Our target is the YjbR protein from Pseudonocardiaceae, and the site is a patch of strands and neighbouring loops.

Target sequence: MVSAEDFRDLALNLLESEEVETWGHPTFRVGDKMFAAMDGDGHRATVKATPEEQEALIAAAPQTYAVADYVGRYGWVSVDLRVADPKEIAELVREAWRRTAPKRLVDRHDAAESRSVQ

Our starting nanobody: QVQLQESGGGLVQAGGSLRLSCTTSGFTDSNYVMSWFRQAPGEEREFVGEILVSSGRTRYADSVKGRFTISRDNAKNTFYLQMNSLKTEDTAVYYCARRPVLAGPADRELADPWGQGTQVTVSS

Predicted starting complex, target first:
Amino acid sequence: MVSAEDFRDLALNLLESEEVETWGHPTFRVGDKMFAAMDGDGHRATVKATPEEQEALIAAAPQTYAVADYVGRYGWVSVDLRVADPKEIAELVREAWRRTAPKRLVDRHDAAESRSVQ
Amino acid sequence: QVQLQESGGGLVQAGGSLRLSCTTSGFTDSNYVMSWFRQAPGEEREFVGEILVSSGRTRYADSVKGRFTISRDNAKNTFYLQMNSLKTEDTAVYYCARRPVLAGPADRELADPWGQGTQVTVSS
């Protein structure tokens, strides 16, 4: 289980990530581009991925993952946070951010991550 | 299949008015935002304004606030962009596009479908 607050923390710990309310829904952005969002009650999240990852996630855990509404054709996944594995979601959100952020931020993140692995 | 078609573009004198239409087909729900963008030659597409279809709430770019108004006619499956007090800098190709409620104007890759565009030319 991943609470809305846990999900928010995962997204906001990424460099220069911001929470921006869009028509009443929390969205998470870097450089004004969305990489994740939550529904209004915090039970489901929408996370940027690839079509290949979307297919694999749904095949492995169809109770957890689904094709995202409206943007699913681009590989975004819908996640039921109530049943999601926290470690798996942390990896998904980090990868969504990496696909969205400018290279300079990704490079800074990778450099900091190398130092903190110790 | 979901489709959008713009119409109503043309040549107009500065200070004049023009109303653009965006006709929808194949839409099955109201959980989206209908956005207007414009693109002048050599420029990036610029957000103009949008309407949250479920509530009718609108918002506009600062450059057009007070001059442009978005409305809809449910019976005709059509959205309108009323453009008043037109300026030469409003000259552009105008597009309508459907966006997910969650996406912002900068998330242009998430807008689908787009119309083919209609040319607006404002002469001095």
């Amino acid at each position: 289980m991943v609470s809305a607050e846990d999900f928010r923390d995962l997204a906001l710990n990424l460099l220069e990530s911001e929470e921006v309310e869009t028509w009443g829904h929390p969205t998470f952005r870097v450089g004004d581009k969305m990489f994740a969002a939550m529904d209004g009650d915090g039970h489901r999240a929408t996370v940027k991925a690839t079509p290949e990852e979307q297919e694999a996630l749904i095949a492995a855990a169809p109770q957890t993952y689904a094709v995202a509404d409206y943007v699913g054709r681009y590989g975004w996944v819908s996640v039921d946070l109530r049943v999601a594995d926290p470690k798996e979601i942390a990896e998904l959100v980090r990868e969504a951010w990496r696909r969205t952020a400018p290279k300079r931020l990704v490079d800074r993140h990778d450099a900091a991550e190398s130092r903190s692995v110790q | 299949q979901v489709q959008l078609q713009e119409s109503g573009g043309g040549l107009v004198q500065a200070g004049g008015s023009l109303r653009l239409s965006c006709t929808t087909s194949g839409f099955t729900d109201s959980n989206y935002v209908m956005s207007w963008f414009r693109q002048a030659p050599g420029e990036e597409r610029e957000f103009v304004g949008e309407i949250l279809v479920s509530s009718g709430r609108t918002r506009y770019a600062d450059s057009v606030k007070g001059r442009f108004t978005i409305s809809r006619d449910n019976a005709k499956n059509t959205f309108y962009l009323q453009m008043n007090s037109l300026k030469t800098e409003d000259t552009a190709v105008y597009y309508c596009a459907r966006r997910p409620v969650l996406a912002g104007p900068a998330d242009r890759e998430l807008a689908d479908p787009w119309g083919q565009g209609t040319q607006v030319t404002v002469s001095s």

Numbering runs sequentially along each chain, without an antibody scheme. The target's strands offer His25, Arg29, Lys33, Met34 and Ala37, and its loops add Trp23, Asp32, Tyr70, Val71, Arg73 and Tyr74. Of the nanobody's binding loops, CDR1 reaches Tyr70, all three meet Trp23, and CDR3 covers the rest. Every structure and binding verdict here comes from computation rather than experiment.

## Design 1

We begin with binder Asn31 to Gly and Arg57 to Ser. Predicted affinity rises sharply. Position 31 gives up its backbone hydrogen bond to target Tyr70, but binder Asp29 and Tyr32 now rest against that ring, perhaps because glycine lets CDR1 settle differently. Ser57 still touches target Trp23. Either substitution could be responsible, and both carry forward in the current lead.

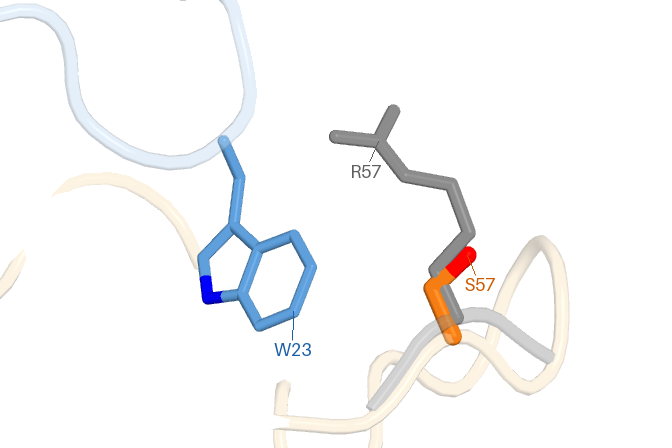
Arg57 to Ser beside target Trp23, with the old side chain gray, the new orange and target residues blue. Throughout, dashed lines are the polar contacts of just the one model drawn; only those that persist from model to model count as bonds in the text.

## Design 2

Next come Gly31 to Asn and Ala106 to Ser. Predicted binding is weaker than the current lead's. Ser106 adds hydrogen bonds to target Asp32, but losses elsewhere may outweigh them: binder Asp29 leaves target Tyr70, and binder Leu102 loses its backbone bond to target Arg29.

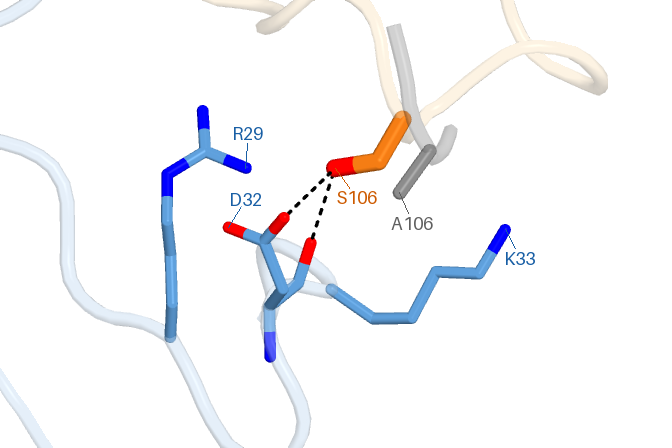
Ala106 to Ser, with target Arg29, Asp32 and Lys33.

## Design 3

Pair Gly31 to Asn with Val101 to Gly, and predicted affinity falls steeply. Both new residues make hydrogen bonds, yet valine's packing against target Trp23 and His25 disappears, as does binder Glu50's bond to Trp23. Uncovering that tryptophan may be the cost.

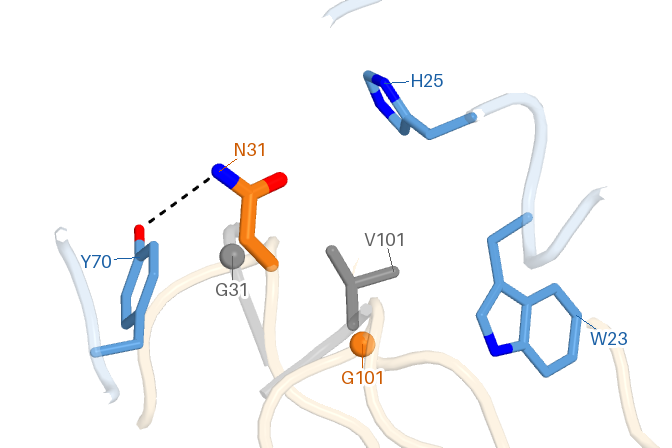
Val101 to Gly and Gly31 to Asn, with target Trp23, His25 and Tyr70.

## Design 4

For Asp29 to Met with Asp107 to Gln, the predicted effect is strongly negative. Methionine abandons target Tyr70. Glutamine keeps the hydrogen bond to target Met34's backbone but, being neutral, cannot form the salt bridge with target Arg29.

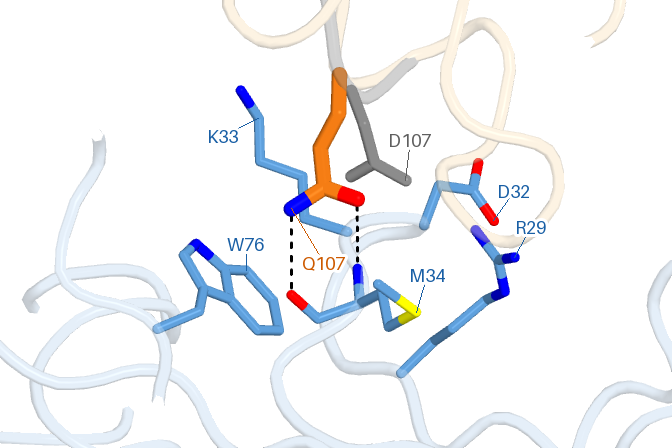
Asp107 to Gln, near target Arg29, Lys33 and Met34.

## Design 5

Ala103 to Val and Asp107 to Met make predicted binding much weaker. The nanobody cannot be placed reliably, so we can only suspect the missing charge opposite target Arg29.

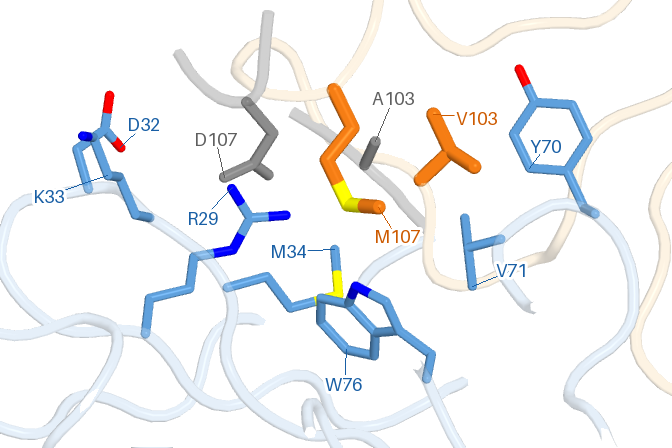
Asp107 to Met and Ala103 to Val, with target Arg29, Lys33 and Met34.

## Design 6

Now take Gly31 to Leu and Ala106 to Ser. Predicted affinity falls a long way. Leucine leans on target Tyr70, while position 106 loses its backbone hydrogen bond to target Lys33. These modest changes hardly explain such a drop.

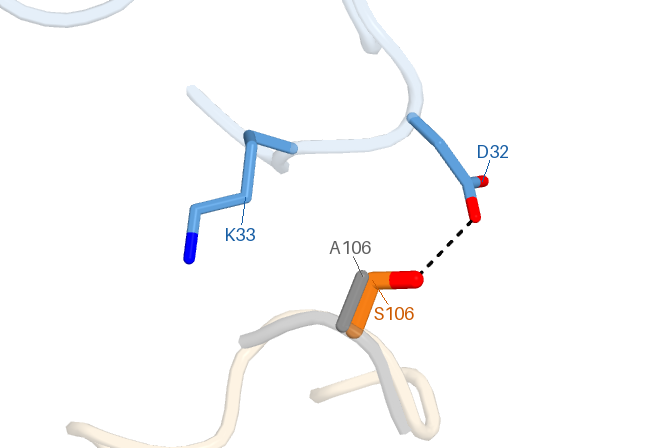
Ala106 to Ser, beside target Asp32 and Lys33.

## Design 7

With Leu102 to Arg and Ala106 to Val, the predicted effect is very negative. No dependable pose emerges. Leucine nestles against target His25, Met34 and Ala37 in the current lead, and that largely nonpolar patch probably suits a charged arginine poorly.

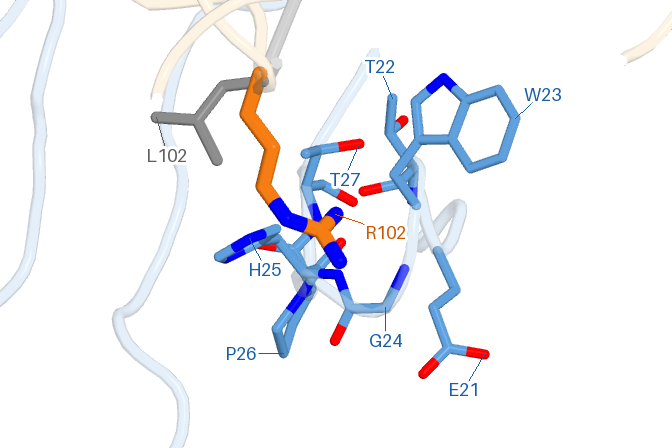
Leu102 to Arg, overlaid on the earlier design's pose, near target Trp23, His25 and Thr27.

## Design 8

Leu52 to Met comes with Ala111 to Arg, and predicted binding is weaker. Methionine preserves the contact with target Trp23, and arginine finds no steady partner. Binder Glu109, however, loses its salt bridge to target Lys33, a possible cause.

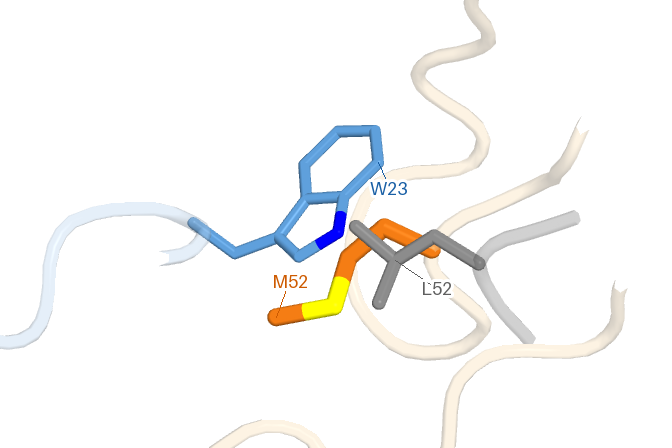
Leu52 to Met, beside target Trp23.

## Design 9

Changing Pro100 to Leu and Leu102 to Asn makes predicted affinity fall sharply. The new arrangement is uncertain. Proline, which touches target Tyr70 and Val71 in the current lead, may brace CDR3, and polar asparagine probably replaces leucine's hydrophobic packing poorly.

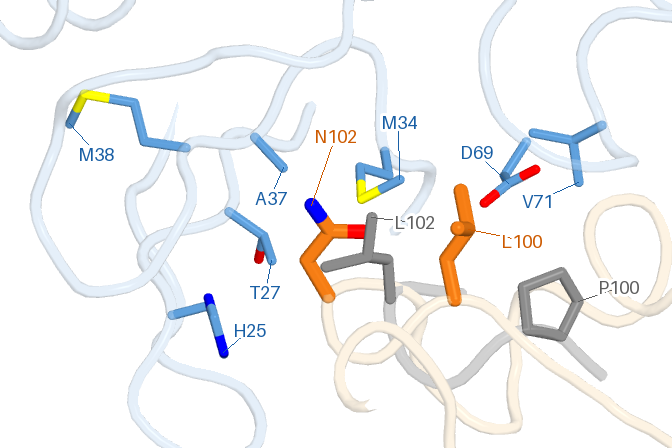
Leu102 to Asn and Pro100 to Leu, with target His25, Met34, Ala37 and Val71.

## Design 10

Consider Asp29 to Glu with Pro100 to Trp. The predicted effect is negative. Tryptophan reaches further, adding target Met34 and Thr46, but position 29 loses its hydrogen bond to target Tyr70, and binder Leu102 slips off target Ala37. Added bulk may displace a useful neighbour.

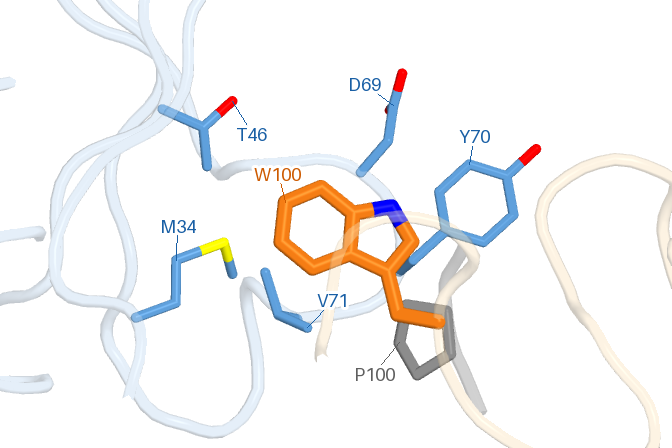
Pro100 to Trp, with target Met34, Thr46, Tyr70 and Val71.

## Design 11

Val101 to Leu and Ala111 to Ile give weaker predicted binding. Leucine meets target Trp23 and His25 just as valine does, and position 111 still lacks a steady contact. The contacts leave this result unexplained.

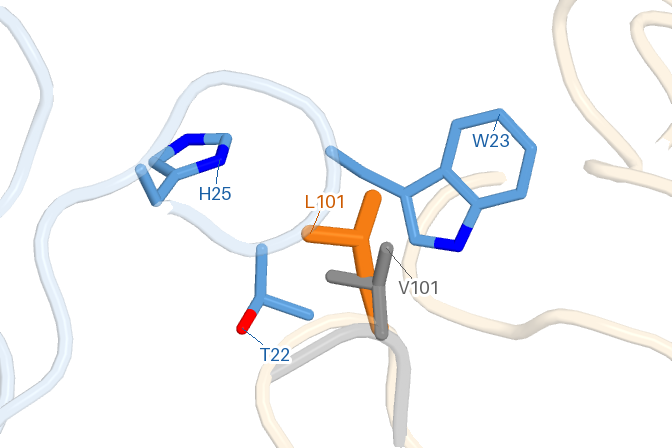
Val101 to Leu, with target Thr22, Trp23 and His25.

## Design 12

Here we have Arg59 to Phe and Pro100 to Leu, and predicted affinity falls heavily. The original residues lie against target Trp23 and the Tyr70 loop, respectively. Without a trustworthy new pose, we cannot say which contact suffers.

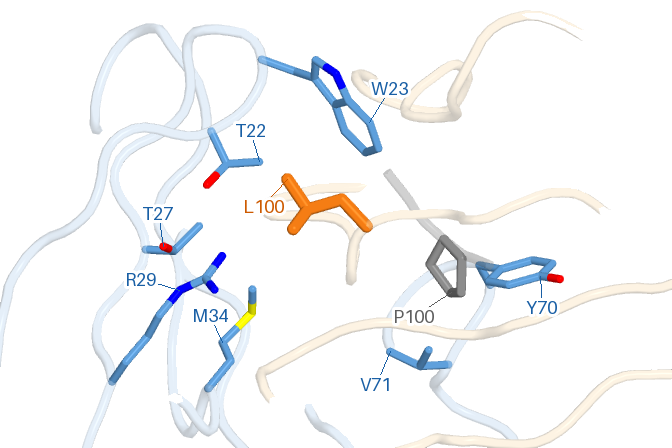
Pro100 to Leu, with target Trp23, Tyr70 and Val71.

## Design 13

Combining Gly31 to Asn with Ala106 to Gly leaves predicted binding far weaker. Gly106 keeps the backbone bond to target Lys33 but, lacking a methyl group, no longer touches target Asp32. Binder Asp29 and Tyr32 also stop packing against target Tyr70.

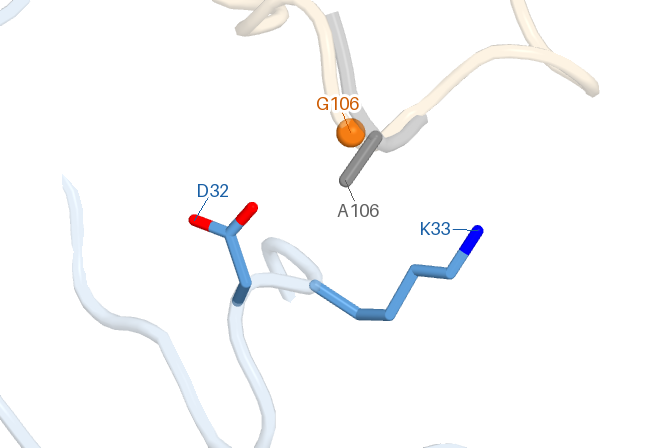
Ala106 to Gly, beside target Asp32 and Lys33.

## Design 14

Next are Val33 to Thr and Ala106 to Ser. The predicted effect is positive. Both introduce a hydroxyl and keep their contacts: Thr33 with target Trp23, Ser106 with target Asp32 and Lys33. Binder Ala111 gains a backbone hydrogen bond to target Tyr74, which may offset binder Pro100 leaving target Tyr70 and binder Arg108 approaching the like-charged Lys33. Both substitutions join the current lead.

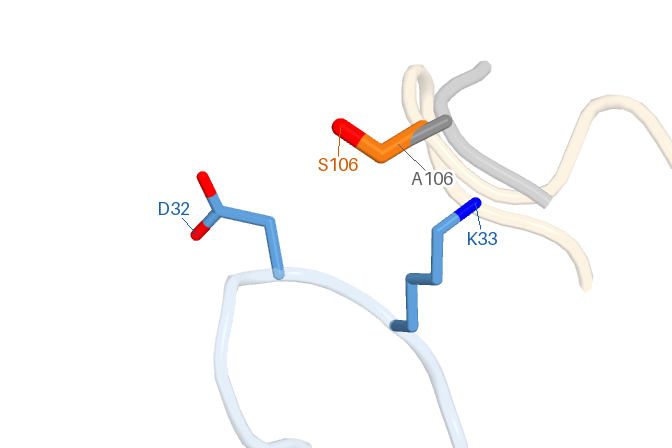
Ala106 to Ser, with target Asp32 and Lys33.

## Design 15

Against this updated lead, Arg59 to Ile and Asp112 to Gln make predicted binding much weaker. No reliable complex emerges. Neutralizing Asp112 removes the salt-bridge partner of target Arg73, and isoleucine may fit target Trp23 less well than arginine does.

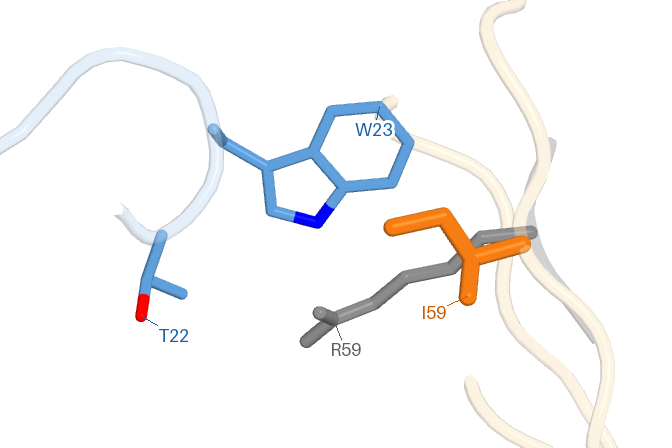
Arg59 to Ile, overlaid on the earlier design's pose, near target Thr22 and Trp23.

## Design 16

With Gly31 to Asn and Ala111 to Tyr, predicted affinity falls steeply. Asparagine, like glycine, only grazes target Tyr70. Position 111 loses its backbone bond to target Tyr74, and binder Thr33 leaves target Trp23. New contacts elsewhere apparently cannot compensate.

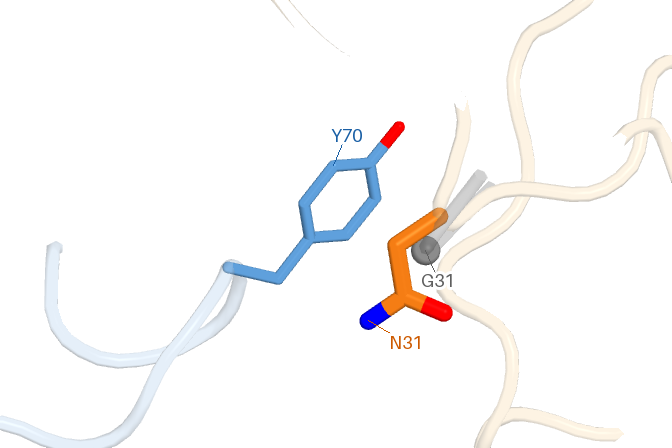
Gly31 to Asn, beside target Tyr70.

## Design 17

Val101 to Trp and Ala111 to Tyr have a strongly negative predicted effect. Trp101 spreads from target Trp23 onto His25 and Tyr70, but the bond to target Tyr74 disappears again. Binder Glu50 also loses its bond to Trp23, and binder Leu102 leaves target Ala37, suggesting crowding.

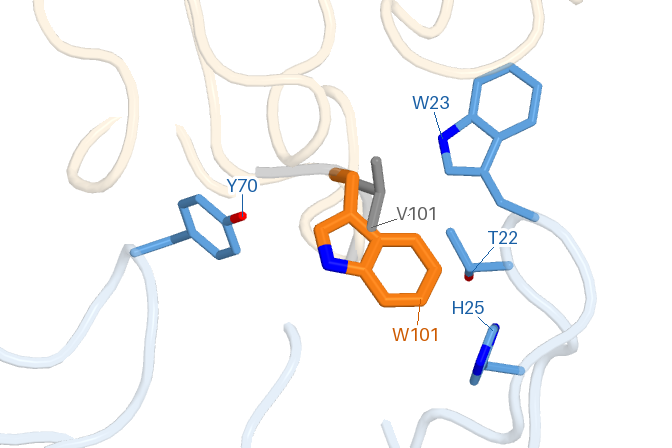
Val101 to Trp, with target Trp23, His25 and Tyr70.

## What this target wants

Design 14 is the best overall, with far stronger predicted binding than the start. It carries Asn31 to Gly, Val33 to Thr, Arg57 to Ser and Ala106 to Ser.

Its sequence: QVQLQESGGGLVQAGGSLRLSCTTSGFTDSGYTMSWFRQAPGEEREFVGEILVSSGSTRYADSVKGRFTISRDNAKNTFYLQMNSLKTEDTAVYYCARRPVLAGPSDRELADPWGQGTQVTVSS

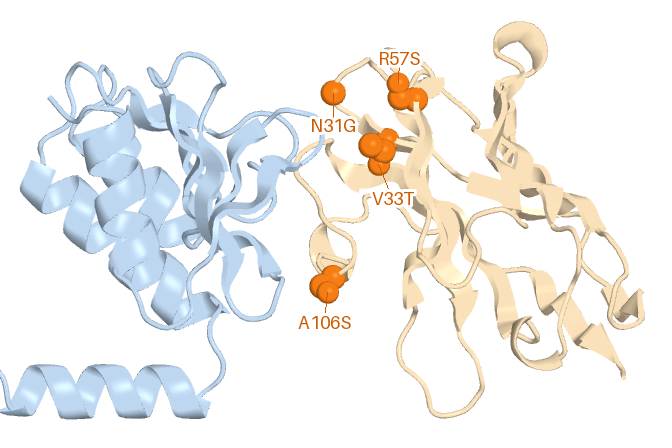
The final complex, with the target pale blue, the binder pale orange and side chains changed from the start as orange spheres.

Because substitutions come in pairs, these lessons are inferences. The predictions favor surrounding target Trp23 with binder Thr33, Glu50, Leu52, Ser57, Arg59 and a compact Val101. Beside target Tyr70, they favor hydrogen-bonding Asp29, aromatic Tyr32 and tiny Gly31 on the binder.

In CDR3, they favor nonpolar packing: Leu102 against target His25, Met34 and Ala37, with Pro100 and Leu110 against target Val71. Small residues at 106 and 111 supply backbone hydrogen bonds. Acidic Asp107, Glu109 and Asp112 answer the target's Arg29, Lys33 and Arg73.

The predictions argue against neutralizing binder Asp107 or Asp112, making 102 polar or charged, replacing Pro100, resizing Val101, or adding bulk at 31 or 111.